User: What is the target, and where does the binder sit on it?

Advisor: It is holo-[acyl-carrier-protein] synthase from Desulfovibrionales, the enzyme that attaches phosphopantetheine to acyl carrier protein. The site combines a glycine-rich loop with neighbouring helices bearing aromatic and charged side chains.

User: Here is the target: MIIGIGTDVVEMDRIASSIRRFGNRFLEKVLTRQERDHLPNHPTAYVAGRFAAKEACVKALGTGFSQGIWFQHIDVVSLDSGQPTIVLHGPALARSTSLDVHGIHISITHGRDIASAMVILEGK

The first baseline is this 92-residue minibinder: MTRLEYLRDTFASMQHYYRVLKRKEAISEALADSIKKQLDYFAEMFEKGKMSDPAILAEFFALQSLLVHNFTAYRLLKQLNGEEDDAEDIQQ

Co-folded model of the target and the binder:
């Protein structure tokens, strides 16, 4: 059963501008430590995809960034295949548990100008 | 959690976002007025038991997306400028 769906679109220039203006402060606010450990040399697409994924995730949860949920509670983790997956922590995990979420499915893509993500929360 | 309970939680979060965005003047007055009218419309749709209608739900989730986007932008910029989150920003 599908509990929730979220999508988001993020402009690459917005992310690039935020990185130029705020540098590491921006990265620390929107990426988890694990995600920063895998930051590529040209980070804009990586960051834009994860930003879109986390916004899509919180829309799928139905809360947005409320109930104490923030970027640090959502890990976007790449499997060996390159397939992204989401691991939730803290208040985000608590929300997913209250919804009886059994699986989280994610797709991330980007083109020249935008990154996009889709998140599906699957229940029993 | 039932479908209706999920939708009510979502609506409560959207009302919270609107109150913060309006009070902090993070959105224009014209946009705030438009959002308020839409929130009032959905409050009525909940009361009338119409939140199973796909057309109403599509509009509802479109408004959710707008509010999440604006709230995220407001809160993130505030943090990046060295301001601490208010208790209101964290609450539902």
């Amino acid at each position: 059963m599908i509990i929730g769906i979220g999508t988001d679109v993020v402009e690459m220039d917005r992310i690039a501008s935020s990185i130029r203006r705020f540098g590491n402060r921006f990265l620390e606010k929107v990426l988890t430590r694990q995600e920063r450990d895998h930051l590529p040399n040209h980070p804009t697409a990586y960051v834009a995809g994860r930003f879109a994924a986390k916004e899509a995730c919180v829309k799928a949860l139905g809360t947005g960034f409320s109930q104490g949920i923030w970027f640090q509670h959502i890990d976007v983790v790449s499997l060996d295949s390159g397939q992204p997956t989401i691991v939730l922590h803290g208040p985000a995990l608590a929300r997913s548990t209250s919804l009886d979420v059994h699986g989280i499915h994610i797709s991330i893509t980007h083109g020249r100008d935008i990154a996009s993500a889709m998140v599906i929360l699957e229940g029993k | 959690m039932t479908r209706l309970e999920y939708l009510r939680d979502t609506f409560a979060s959207m009302q919270h976002y609107y109150r913060v965005l309006k009070r902090k003047e993070a959105i224009s007055e014209a946009l705030a007025d438009s959002i308020k009218k839409q929130l009032d419309y959905f409050a009525e749709m909940f009361e009338k038991g119409k939140m199973s209608d796909p057309a109403i739900l599509a509009e509802f989730f479109a408004l959710q997306s707008l509010l999440v986007h604006n709230f995220t932008a407001y809160r993130l910029l505030k943090q990046l400028n060295g301001e601490e989150d208010d208790a209101e920003d964290i609450q539902q």

How should I read the comparisons?

Advisor: Each design is compared with the baseline, the best design so far. All structures and outcomes are computed predictions, with no experimental check.

User: Is L76V with N81Y likely to harm binding?

Advisor: Yes, it is predicted to be very harmful. In the binder's third helix, Leu76 nestles against the target's Lys29, Val30, Phe51 and Trp70. The shorter valine keeps only Trp70 of these, meeting target Phe26 and Phe71 instead. Binder Tyr81 gains a hydrogen bond to target Arg21. Poorer filling of the hydrophobic patch may outweigh that gain, though neither substitution is isolated.

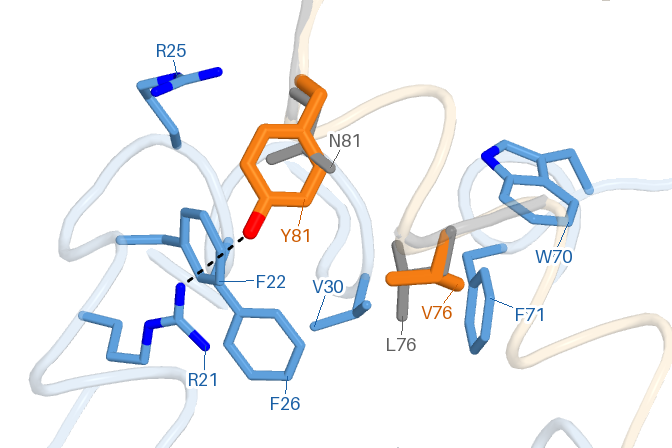
L76V and N81Y near target Arg21, Phe26, Val30 and Trp70, with old side chains gray, new ones orange and target residues blue. Throughout, dashed lines are the polar contacts of just the one model drawn; the text counts only contacts that most of the models share.

User: How does R75K with L80Y alter recognition of the target?

Advisor: Predicted recognition worsens sharply. Binder Arg75 hydrogen-bonds to the target's Phe65 backbone and rests on its Trp70, while binder Leu80 lies among target Phe22, Arg25, Phe26 and Lys29. The variant cannot be placed reliably, so lysine's shorter reach and tyrosine's bulk are only possible explanations.

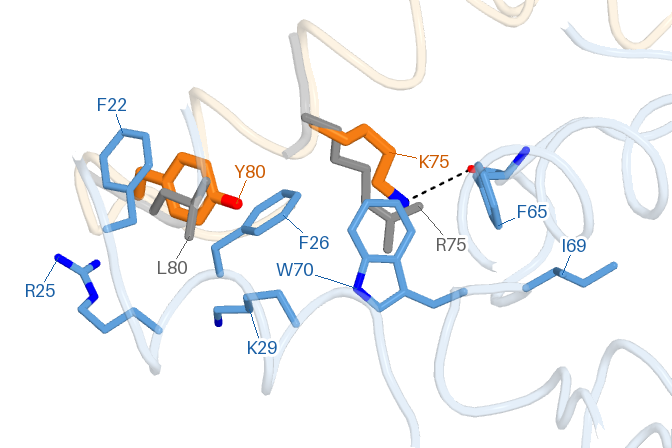
R75K and L80Y with target Phe22, Arg25, Phe65 and Trp70.

User: Does Y6W with N81Q retain, exceed or fall short of the baseline's binding?

Advisor: It falls far short in the prediction. In the binder's first helix, Tyr6 hydrogen-bonds to the target's Ala60 backbone and touches its Leu99. Tryptophan, lacking the hydroxyl, stays nearby but loses both contacts, and hydrogen bonds to target Ser66 also disappear. Binder position 81 remains peripheral.

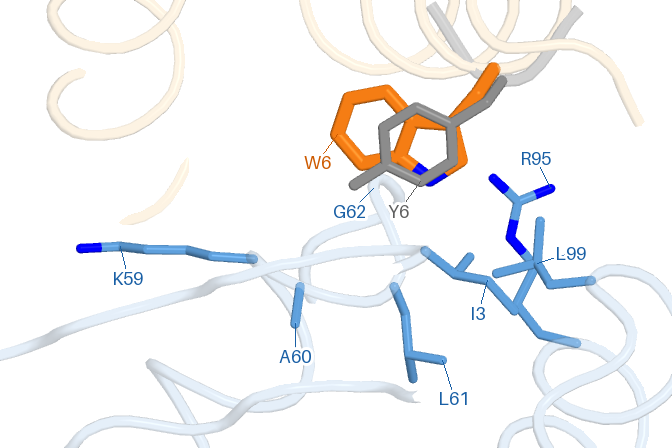
Y6W beside target Ala60, Leu61, Gly62 and Leu99.

User: Is binding enhanced by R3Q with L80K?

Advisor: No, predicted binding is greatly diminished. Binder Arg3 only grazes target Ile3, whereas binder Leu80 is well surrounded. Lysine there would bring positive charge beside target Arg25 and Lys29, a plausible penalty, but no dependable arrangement emerges to confirm it.

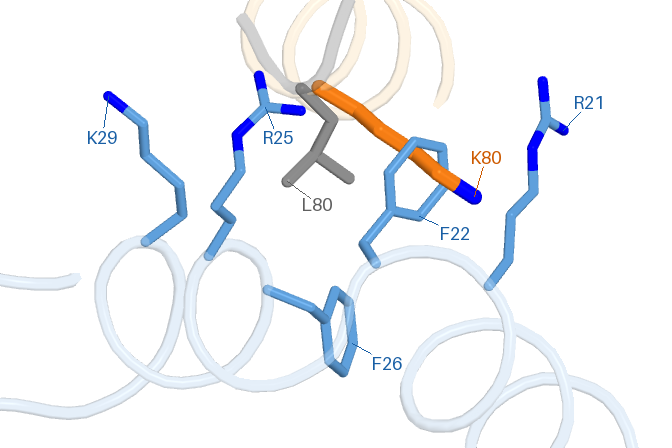
L80K overlaid on the earlier design's pose, near target Phe22, Arg25, Phe26 and Lys29.

User: Does S13Q with N81Y compromise binding?

Advisor: Yes, it is expected to. At binder position 13, glutamine keeps serine's hydrogen bond to target Ser66 but loses the one to the Thr63 backbone. Binder Tyr81 engages target Arg21 and Phe22, yet other first-helix contacts slip away, suggesting a poorer fit along the target loop.

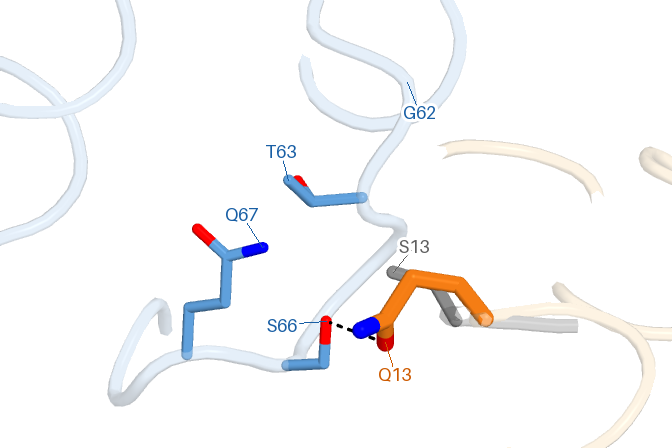
S13Q beside target Thr63 and Ser66.

User: Is S13N with L76A likely to be harmful?

Advisor: Yes, the predicted loss is large. With no trustworthy placement, the new contacts are unknown. Asparagine could still hydrogen-bond as binder Ser13 does, but alanine removes most of Leu76's hydrophobic bulk, making it the likelier cause.

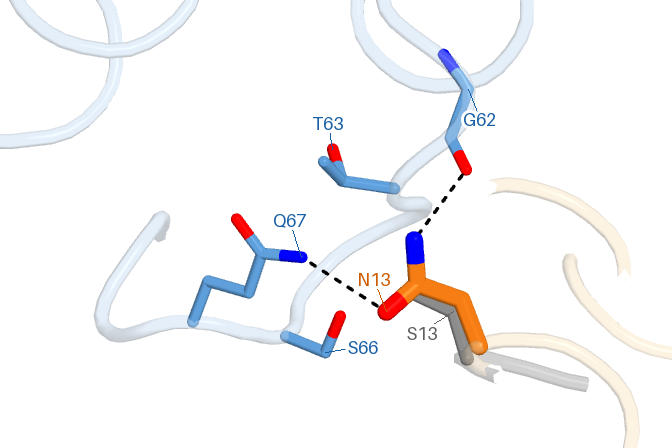
S13N with target Gly62, Thr63, Ser66 and Gln67.

User: What does D9N with L77K do to recognition?

Advisor: Modelled recognition becomes much worse. Neutral asparagine gives up binder Asp9's salt bridge to target Arg95, and lysine abandons binder Leu77's contact with target Phe22. Several contacts with the target loop also vanish. Either substitution could be responsible.

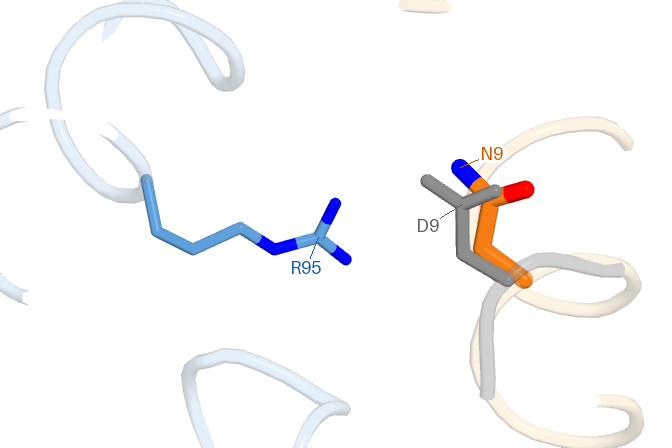
D9N beside target Arg95.

User: Does V68T with T72E match, exceed or fall short of the baseline?

Advisor: Its predicted binding falls short. Binder position 68 shifts from target Lys59 to Phe65. Binder Thr72 lies against target Glu55, and glutamate puts a like charge there, although it also forms a salt bridge with target Arg14. The repulsion may cost more than the bridge returns.

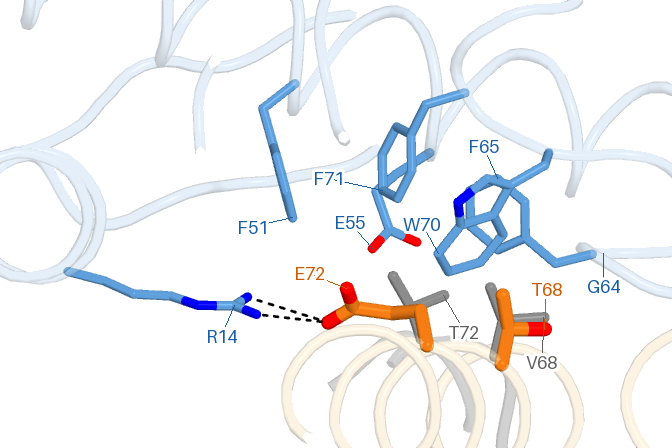
V68T and T72E among target Arg14, Glu55 and Phe65.

User: Does D33E with H69D enhance binding?

Advisor: Yes, predicted binding is enhanced, and both substitutions enter the baseline. Binder His69 hardly reaches the target, whereas Asp69 forms a salt bridge with target Lys59, despite the target's acidic Asp8 and Glu55 nearby. Binder Thr72 also gains a hydrogen bond to that Glu55. Position 33, in the binder's second helix, makes no lasting contact either way, so H69D seems the likelier contributor.

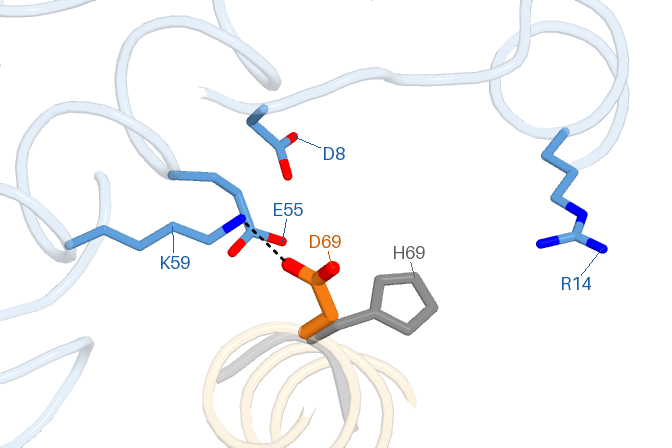
H69D among target Asp8, Arg14, Glu55 and Lys59.

User: Does D9A with Q79P compromise binding relative to this baseline?

Advisor: Yes, severely, according to the prediction. Alanine removes the salt bridge to target Arg95, and proline loses binder Gln79's hydrogen bond and packing with target Trp70. Lacking a backbone amide hydrogen, proline may also distort the third helix.

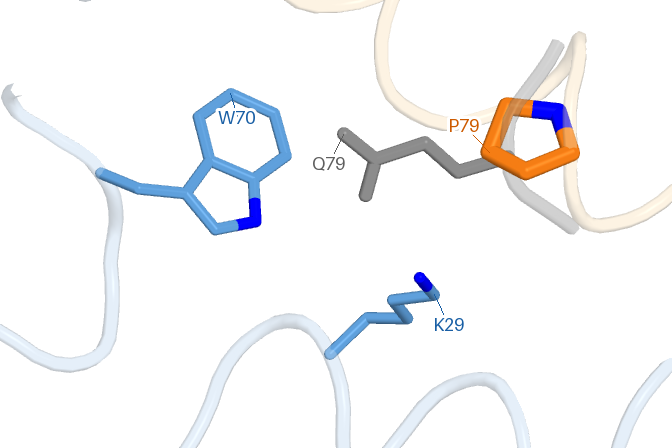
Q79P near target Lys29 and Trp70.

User: Is L77I with N81K likely to hurt?

Advisor: Yes, weaker binding is predicted. Binder Leu77 touches target Phe22, but the differently branched isoleucine finds no stable partner. Binder Lys81 merely brushes target Arg25, whose positive charge makes it an unpromising neighbour.

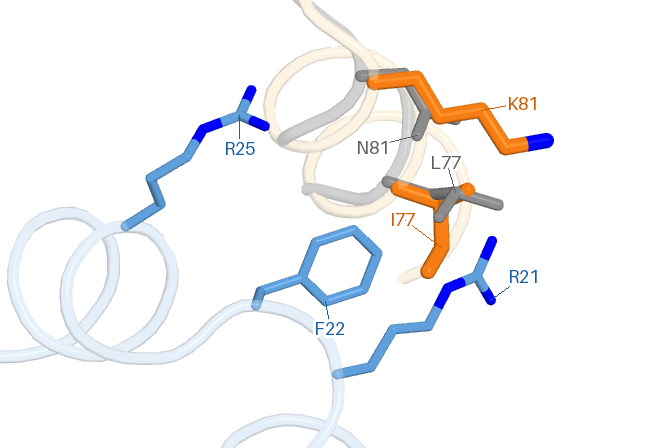
L77I and N81K near target Arg21, Phe22 and Arg25.

User: How does S13N with D69R alter recognition?

Advisor: Predicted recognition is essentially unchanged, so the baseline stays. Binder Asn13 still touches target Thr63 and adds hydrogen bonds to Gln67 and the Gly62 backbone. Binder Arg69 trades the bridge with target Lys59 for one with Glu11, while approaching the target's positive Arg14. The effects may offset each other, but asparagine's acceptability here points further toward L76A as the earlier problem.

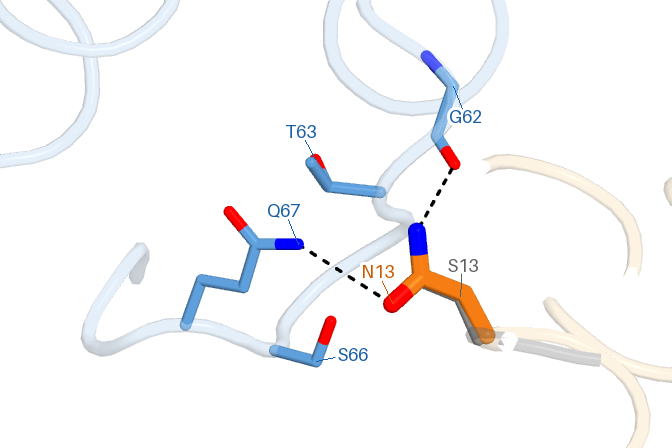
S13N beside target Gly62, Thr63 and Gln67.

User: Does D9R with S65R retain, exceed or fall short of the baseline's binding?

Advisor: It is predicted to fall far short. Binder Arg9 faces target Arg95 with a like charge where there was a salt bridge. Binder Arg65 still touches target Lys59 but loses serine's hydrogen bond. Both add positive charge beside basic residues, which probably explains the drop.

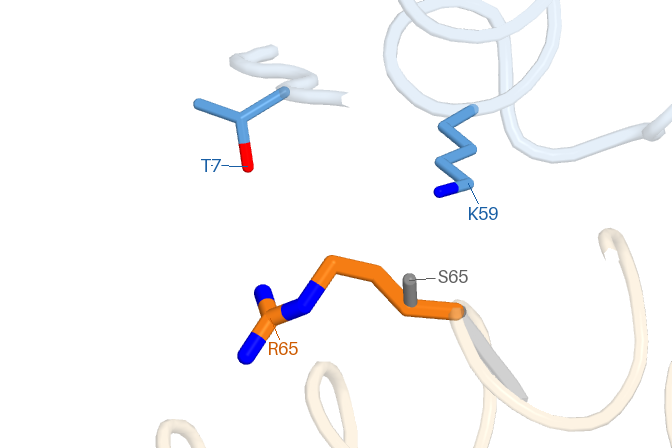
S65R near target Thr7 and Lys59.

User: Is binding enhanced by L76E with Q92I?

Advisor: No, computed binding is much diminished, and the complex is too uncertain to read. Gln92, at the binder's tip, only skims the target. Binder Leu76 sits among target Phe26, Val30, Phe51 and Trp70, where burying a carboxylate would presumably be costly.

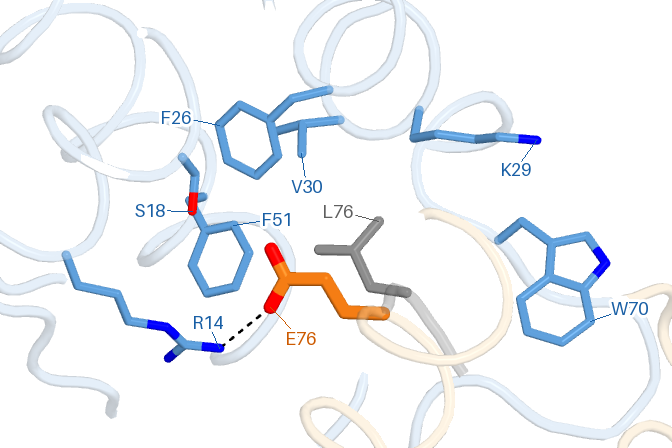
L76E with target Phe26, Val30, Phe51 and Trp70.

User: Does Y6G with R75P compromise binding?

Advisor: Yes, a large loss is predicted. The substitutions remove binder side chains that hydrogen-bond to the target backbone at Ala60 and Phe65. Glycine and proline also tend to destabilise helices, but without a reliable placement, lost contacts and damaged folding cannot be told apart.

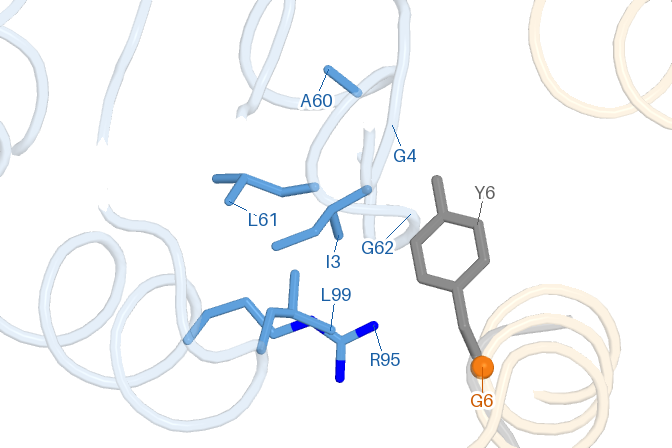
Y6G overlaid on the earlier design's pose, near target Ala60, Gly62 and Leu99.

User: Is Y17Q with Q91L likely to be harmful?

Advisor: No, it is predicted to be beneficial, and both substitutions are kept. Binder Gln17 preserves tyrosine's hydrogen bonds to target Ser66 and the Thr63 backbone, while giving up its packing and its bond to Gly64. Binder position 91 has no persistent contact before or after. Elsewhere, binder Phe71 gains contact with target Phe65, while binder Tyr6 and Leu77 part from target Leu99 and Phe22, respectively. These contacts do not clearly explain the gain.

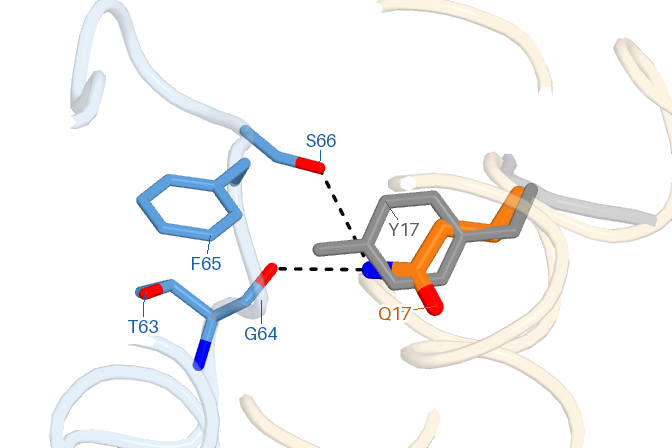
Y17Q beside target Thr63, Gly64, Phe65 and Ser66.

User: Which design is best overall?

Advisor: The one carrying Y17Q, D33E, H69D and Q91L. It is predicted to bind far better than the start, with a confidently modelled interface.

Its sequence is: MTRLEYLRDTFASMQHQYRVLKRKEAISEALAESIKKQLDYFAEMFEKGKMSDPAILAEFFALQSLLVDNFTAYRLLKQLNGEEDDAEDILQ

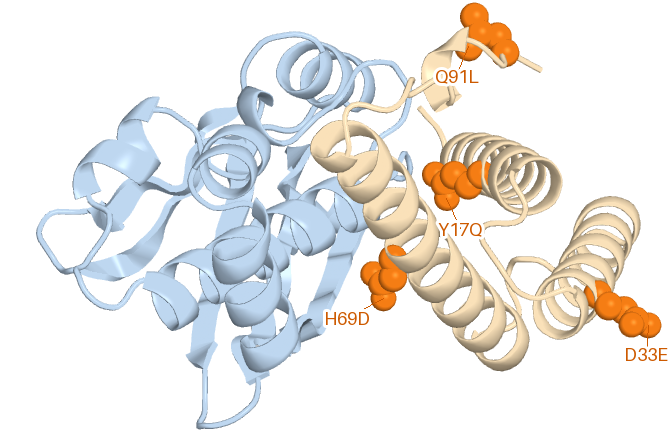
The final complex, with the target pale blue, the binder pale orange and the substituted side chains as orange spheres.

User: What does this target want from a binder?

Advisor: The predictions favor leucines at binder positions 76 and 80 against the target's aromatic-rich patch, with binder Arg75 and Gln79 engaging target Trp70. Near target Lys59 and Glu55, they favor the binder's compact Ser65, Val68 and Thr72. Binder position 69 appears to suit a residue that finds a salt bridge: aspartate, or possibly arginine.

On the binder's first helix, they favor Tyr6 bonding to the target backbone, Asp9 facing target Arg95, a small polar residue at 13 and glutamine at 17 along the target loop.

They argue against shrinking or charging Leu76, replacing Leu80 with tyrosine or lysine, adding positive charge beside target Arg95, and putting proline or glycine in the contact helices. Because the substitutions come in pairs, each single-position preference remains an inference.